Client: What surface does this minibinder cover on its target, a Nudix domain protein from leotiomyceta?

Target: MESRTGRLNQRYNSKGERLVAGVVPLTEDKNYVMLIRSTRRKGWVLPKGGWETDEECQAAAQREAWEEAGILVQIDFDLGDIVETRPPKAPSKTKTREKALYRFYEATVTSEENDWPEKSKRQRQWMTFEVAYDALKERPELQEALNRSTMKR

Starting binder: QERYFPFKNEESGRRFIRRALRRGYPRFLELMARRNPRARRIARRLAREEPDSPALQELVRRLQ

Modelled complex:
Amino acid sequence: MESRTGRLNQRYNSKGERLVAGVVPLTEDKNYVMLIRSTRRKGWVLPKGGWETDEECQAAAQREAWEEAGILVQIDFDLGDIVETRPPKAPSKTKTREKALYRFYEATVTSEENDWPEKSKRQRQWMTFEVAYDALKERPELQEALNRSTMKR
Amino acid sequence: QERYFPFKNEESGRRFIRRALRRGYPRFLELMARRNPRARRIARRLAREEPDSPALQELVRRLQ
């Protein structure tokens, strides 16, 4: 059984940055955003993941929203590129990880399904702007994506 | 209009649909295609081209 495709399908730019697509998934009235639990760190994140070969960036964002959060989204706005913020104590030169370049889209959630690919390893939660902004405090680049959105606050 | 699952062209739509089928995401495709007439047309065309694909036949059947 194959999972999401391995590293052979990942896109990188000329700087070696991994290209990542994601969403700021809002309710239709724009009062709530859905965050998901991070699998690598404690805390909450926006749905996002690697932009793979042979797919459009918006399609990658919609696919990641489905895989990680079990939502179908309608893309509303391109929020542009944001470079991942490195931790203050970045690894040494022997374990350096490339920065990710994030492309985020503001999107309206049109369906929320009870079964989805990563249900067993992801929690999801609707939050107001204030709650979500605080939940993202360790991820200023994700706070930036939220700030760029038209979410009501 | 083009806010909902915009495809750059028909070929990119074909790749999107085939990728979702390869990953085993028929529910995702069904939900998307119900809301996107272009995706429905591409899915139906693919199903006609591949009459022996159970996944494509099932997708089109659910979209009726």

Consultant: It covers a helix bearing Ala59, Arg63, Trp66 and Glu67, an acidic loop from Glu52 to Glu56, and strand residues around Leu72. Every structure and outcome here is a prediction, with no measured affinity behind it.

Client: The first trial makes R3N, Y4S, Y25I and L31N. What happens?

Consultant: The design is much less likely to bind, by the model, so the start remains the parent, the best design so far. No reliable pose emerges. Binder Tyr25 had lain against target Trp66 and hydrogen-bonded to Glu67, a bond isoleucine cannot make, but the other substitutions also replace contacting residues.

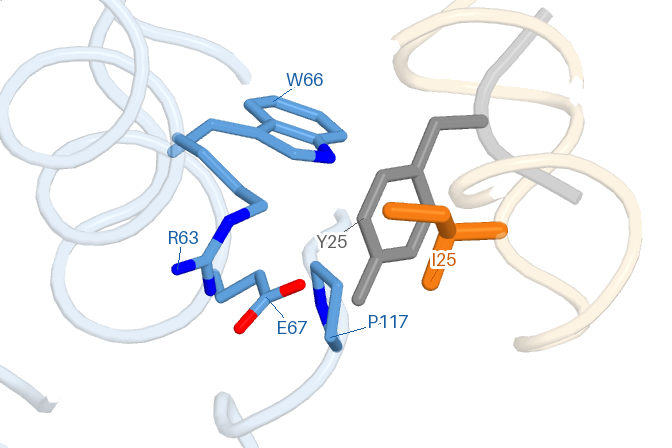
Y25I beside target Trp66 and Glu67, with the old side chain gray, the new one orange and target residues blue. These views use one predicted model apiece and draw its polar contacts as dashes; the text follows the consensus of the predictions, so the two can differ.

Client: What about S12A, R19K and R35Q?

Consultant: This one is more likely to bind, by the model, and becomes the parent. In the binder's first helix, Lys19 forms salt bridges with target Glu52 and Asp54, where arginine paired with Glu52 and Glu55. Binder Gln35 hydrogen-bonds to target Thr110 and Ser111, while Ala12 only grazes the acidic loop. No substitution can be credited alone.

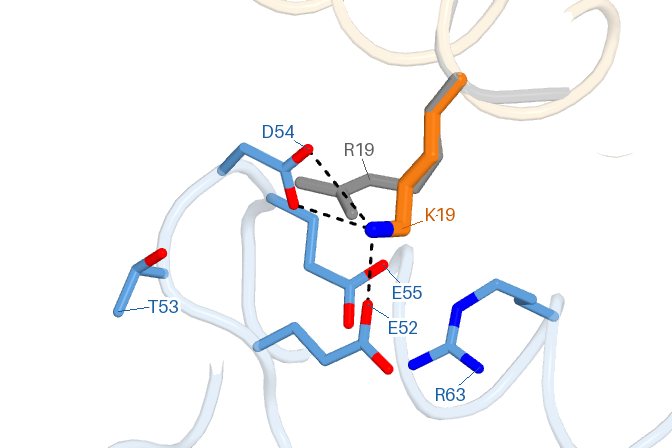
R19K near target Glu52, Asp54 and Glu55.

Client: And E2R with A39V?

Consultant: The model makes binding more likely, and both are kept. Binder Glu2 had no lasting contact, whereas Arg2 rests against target Asp76 and Phe77. A positive charge plausibly suits that aspartate, though binder Val39, away from the interface, could also contribute.

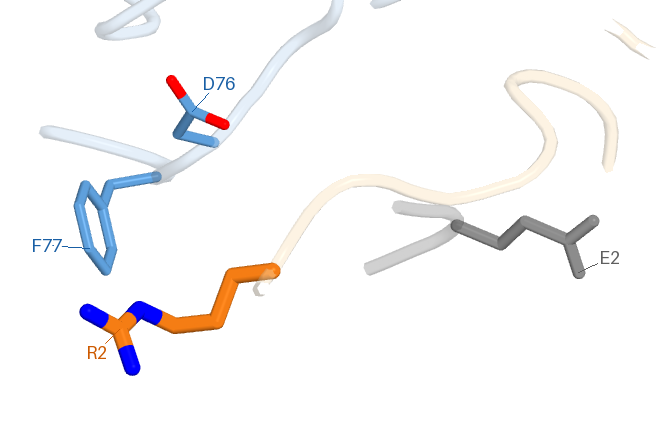
E2R near target Asp76 and Phe77, with the old binder laid onto the new pose.

Client: How do R2H, R3N, Y4Q and Y25F fare?

Consultant: Binding is far less likely, by the model, so the parent stays. Binder positions 2 and 3 let go of target Asp76, and position 4 loses its hydrogen bond to target Gln58. Binder Phe25 preserves the ring packing but lacks the hydroxyl that bonded to target Glu67.

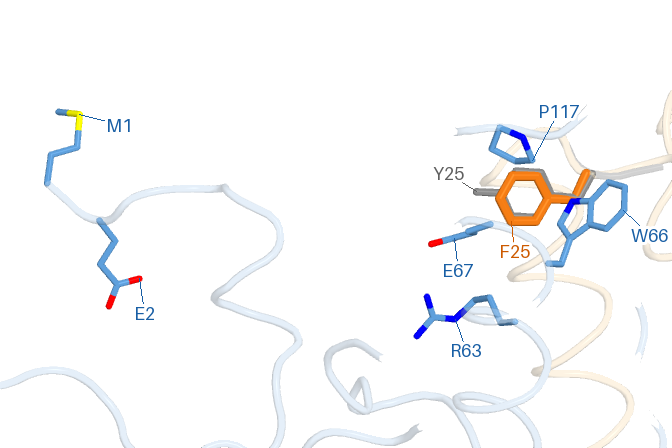
Y25F beside target Trp66, Glu67 and Pro117.

Client: What comes of R15L, K19M, R23Y and M32E?

Consultant: They leave the design much less likely to bind, by the model, and are dropped. There is no dependable pose to inspect. Binder Lys19 and Arg23 had both paired with target Glu52, so removing positive charge opposite the acidic loop is a plausible cause.

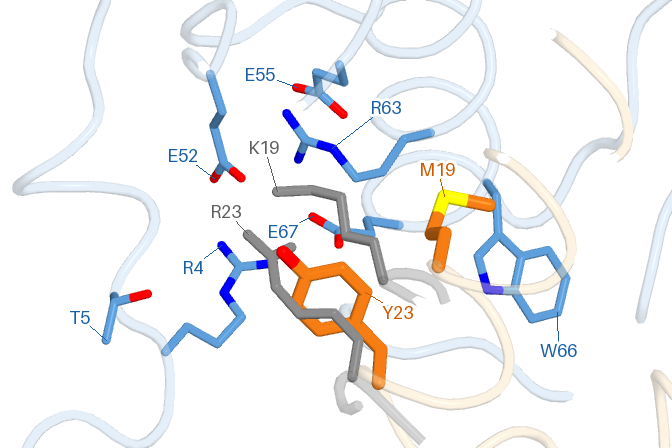
R23Y and K19M near target Glu52, Arg63 and Glu67.

Client: And P6F, K19R, L31V and M32Q?

Consultant: By the model, this variant is far less likely to bind than the parent, which stands. The pose shifts. Binder Arg19 keeps the salt bridge to target Glu52, but binder positions 19 and 22 both lose theirs to Asp54. Binder Val31 reaches only target Leu72, where leucine also touched Ser111 and Glu113.

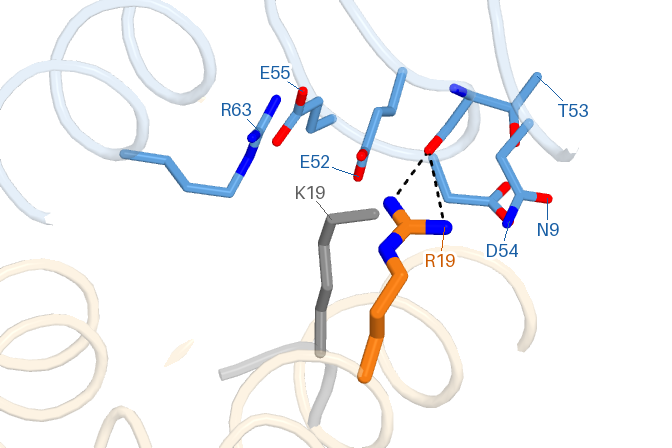
K19R near target Glu52, Thr53 and Asp54.

Client: What do Y4V, K19D and L31Y do?

Consultant: They make binding less likely, by the model, and are not kept. In a shifted pose, binder Tyr31 gains hydrogen bonds to target Val73 and Thr110. Binder Asp19 finds target Arg4 but faces the like charge of Glu52, and binder Val4 loses the bond to target Gln58. Those costs may outweigh the gains.

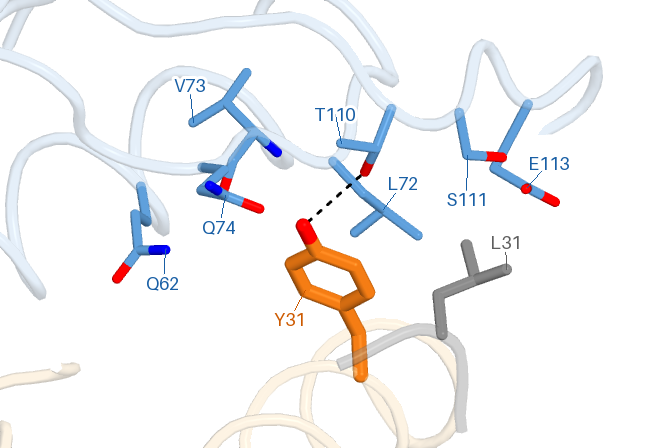
L31Y beside target Leu72, Val73 and Thr110.

Client: How about A12E, F16W, A20Q and L31V?

Consultant: The result is more likely to bind, by the model, and is the new parent. The binder shifts: Trp16 lies against target Glu55, where phenylalanine met Ala59. Binder Pro6 gains a backbone hydrogen bond with target Glu56, and binder Arg15 a salt bridge with target Asp54. These may offset placing Glu12 near the target's acids. L31V has now appeared in both a loss and a gain, so its own effect is unclear.

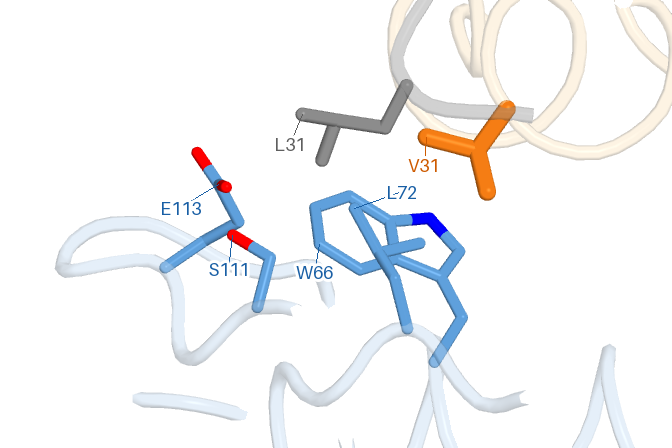
L31V near target Leu72, Ser111 and Glu113.

Client: And Q1E with F28M?

Consultant: The model finds binding much less likely, so neither is kept. Binder Phe28, in the second helix, sat against target Gln62, Arg63, Trp66 and Leu72; methionine misses Gln62 and may fill that site less well than a ring. However, binder position 1 also loses its hydrogen bond to target Gln74.

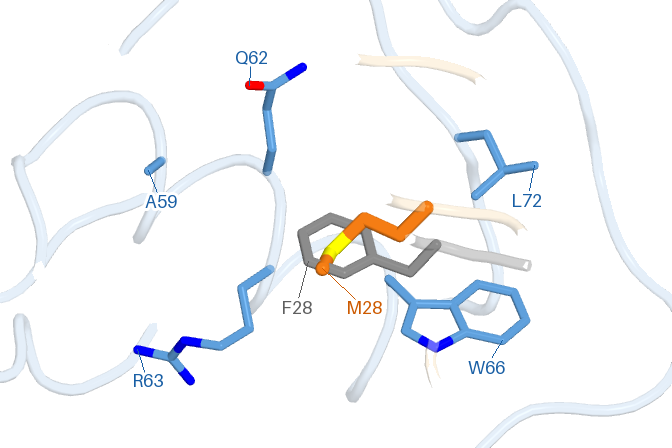
F28M among target Gln62, Arg63, Trp66 and Leu72.

Client: What follows from W16H, K19R and F28W?

Consultant: This design is far less likely to bind, by the model, and the parent holds. Binder His16 and Arg19 gain hydrogen bonds to the target's acidic loop, but binder Trp28 loses target Leu72. The larger ring may fit poorly, though the contacts hardly explain so large a drop.

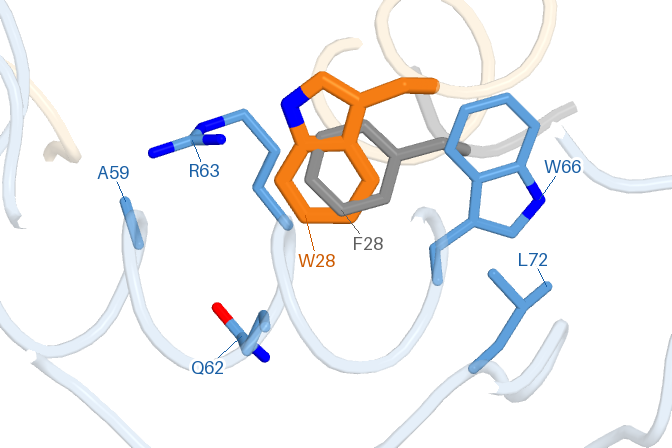
F28W near target Gln62, Trp66 and Leu72.

Client: What about P6V, L21I and P26V?

Consultant: Binding becomes more likely, by the model, and all are carried forward. Binder Val6 keeps the backbone bond with target Glu56 and adds nonpolar packing against Ala59. Binder Ile21 and Val26 make no lasting target contact, so any effect of theirs is presumably indirect.

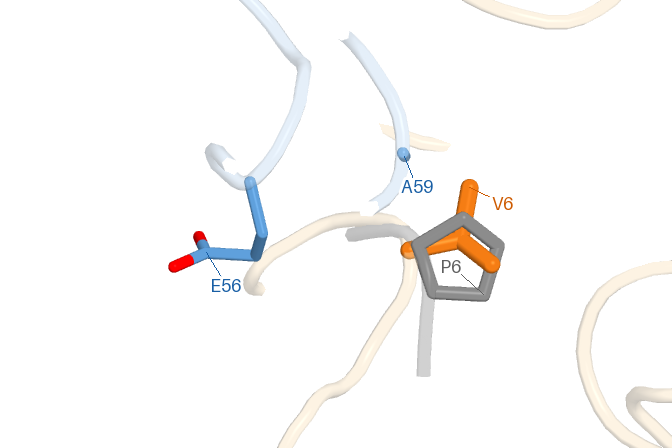
P6V beside target Glu56 and Ala59.

Client: And R3E, Y4P, V6R and M32Q?

Consultant: That combination is less likely to bind, by the model, and is set aside. Binder Arg6 loses valine's backbone bond and packing, and binder Pro4 leaves target Gln58. Binder Gln32 trades methionine's packing on target Ala59 and Gln62 for a hydrogen bond to Gln62. A loosened N-terminal loop may be the cost.

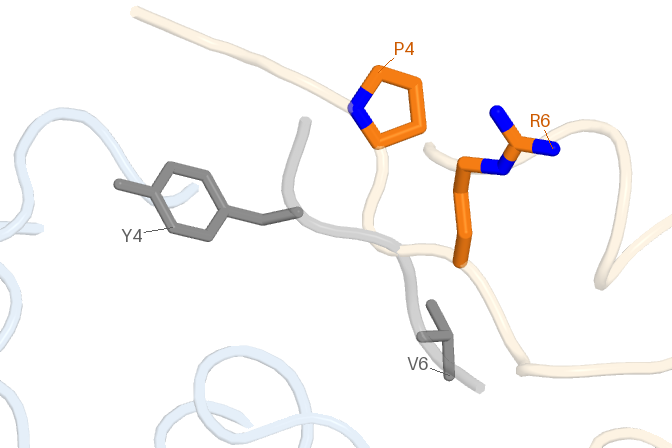
V6R and Y4P, with the old binder laid onto the new pose and no target residue close enough to draw.

Client: How does the trial of K8Q, E12D and F28V go?

Consultant: By the model, binding is much less likely, and the parent stays. Binder Val28 still touches target Trp66 and Leu72 but no longer Gln62 or Arg63, perhaps because it is too short. The pose shifts, and binder positions 6, 8 and 12 lose their contacts with the acidic loop.

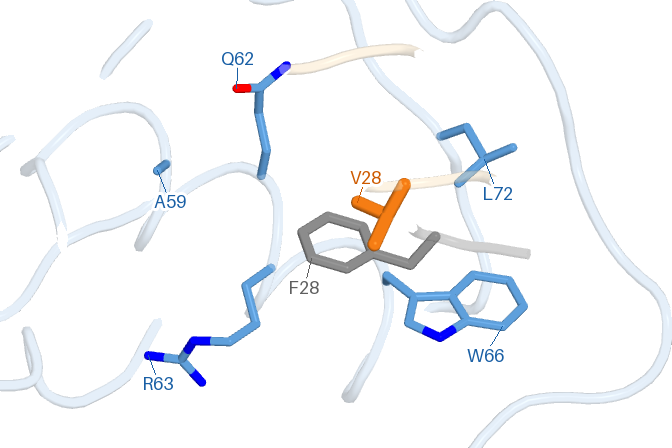
F28V among target Gln62, Arg63, Trp66 and Leu72.

Client: What of F7Y, K19S, R23K and R27Y?

Consultant: The model rates this far less likely to bind, so nothing is kept. Binder Ser19 loses target Glu52, binder Lys23 holds Glu52 but loses target Glu67, and binder Tyr27 loses target Glu113. Arginine's broad charged tip at position 23 may span neighbouring acids better than lysine's.

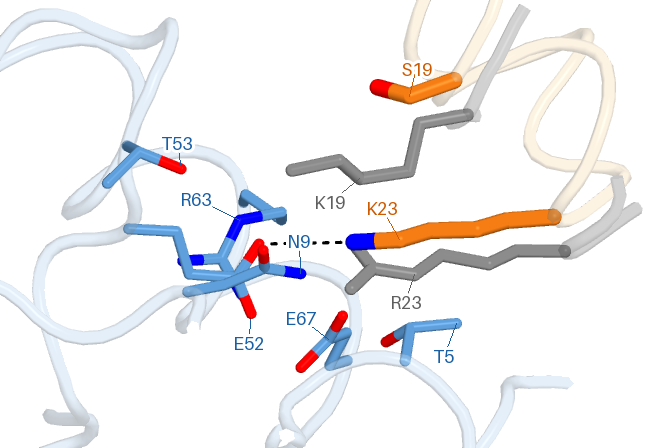
R23K and K19S near target Glu52, Thr53 and Glu67.

Client: And F5N, E12R, R23Y and F28W?

Consultant: These make binding much less likely, by the model, leaving the parent in place. Binder Tyr23 gives up arginine's salt bridges and meets target Glu2 and Arg4 instead. Binder Trp28 keeps all of phenylalanine's partners this time, so the lost charge pairs may matter more than ring size.

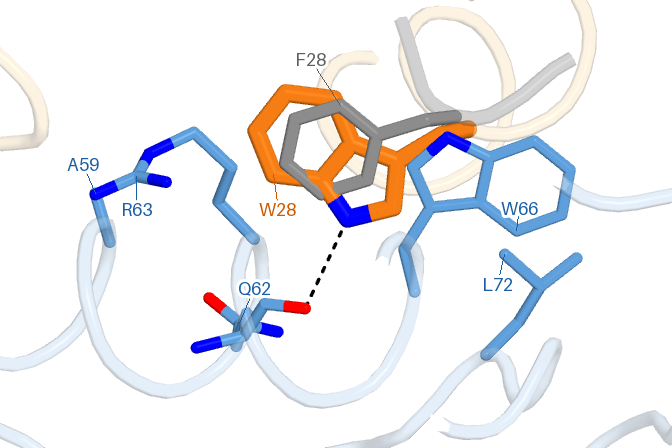
F28W among target Gln62, Arg63, Trp66 and Leu72.

Client: What happens with E12N, Q20L, F28V and V31I?

Consultant: The variant is far less likely to bind, by the model, and is discarded. No trustworthy pose emerges. Removing the binder's Phe28 ring from the target helix is a reasonable suspect, but it is not isolated.

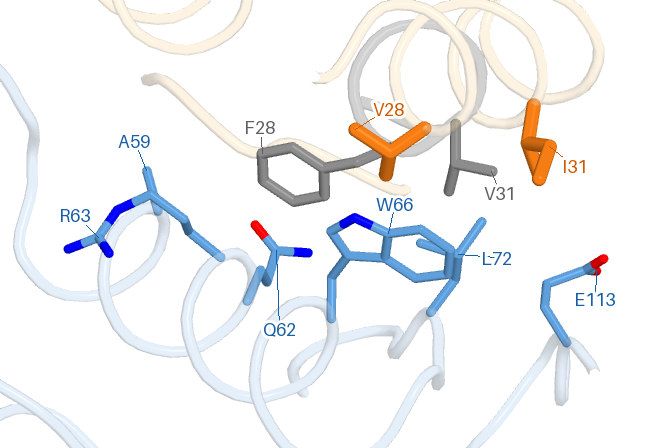
F28V and V31I near target Trp66, Leu72 and Glu113.

Client: Which design is best overall?

Consultant: The parent carrying E2R, P6V, S12E, F16W, R19K, A20Q, L21I, P26V, L31V, R35Q and A39V. By the model, it is far more likely to bind than the start.

Final binder: QRRYFVFKNEEEGRRWIRKQIRRGYVRFLEVMARQNPRVRRIARRLAREEPDSPALQELVRRLQ

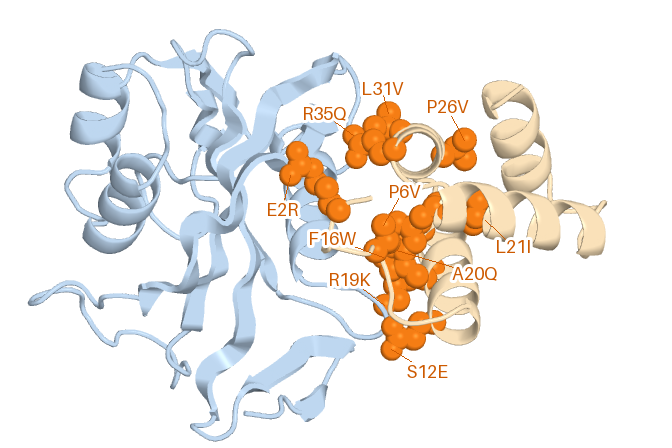
The whole final complex, target pale blue and binder pale orange, with side chains that differ from the start as orange spheres.

Client: So what does this target want from a binder?

Consultant: The predictions favor aromatic rings against the target helix: binder Phe28 among target Gln62, Arg63, Trp66 and Leu72, and binder Tyr25 on Trp66 with its hydroxyl bonded to Glu67. They favor positive side chains around these, with binder Arg15, Lys19, Arg23 and Arg27 meeting the target's Asp54, Glu52, Glu67 and Glu113. Binder Val6, Val31 and Met32 supply nonpolar packing, while Trp16, Gln35 and the Val6 backbone add hydrogen bonds.

They disfavor replacing binder Phe28, Tyr25 or Arg23, removing the positive charge at 19, or detaching the loop around Tyr4 and Val6. Since every trial combines substitutions, each of these preferences remains an inference.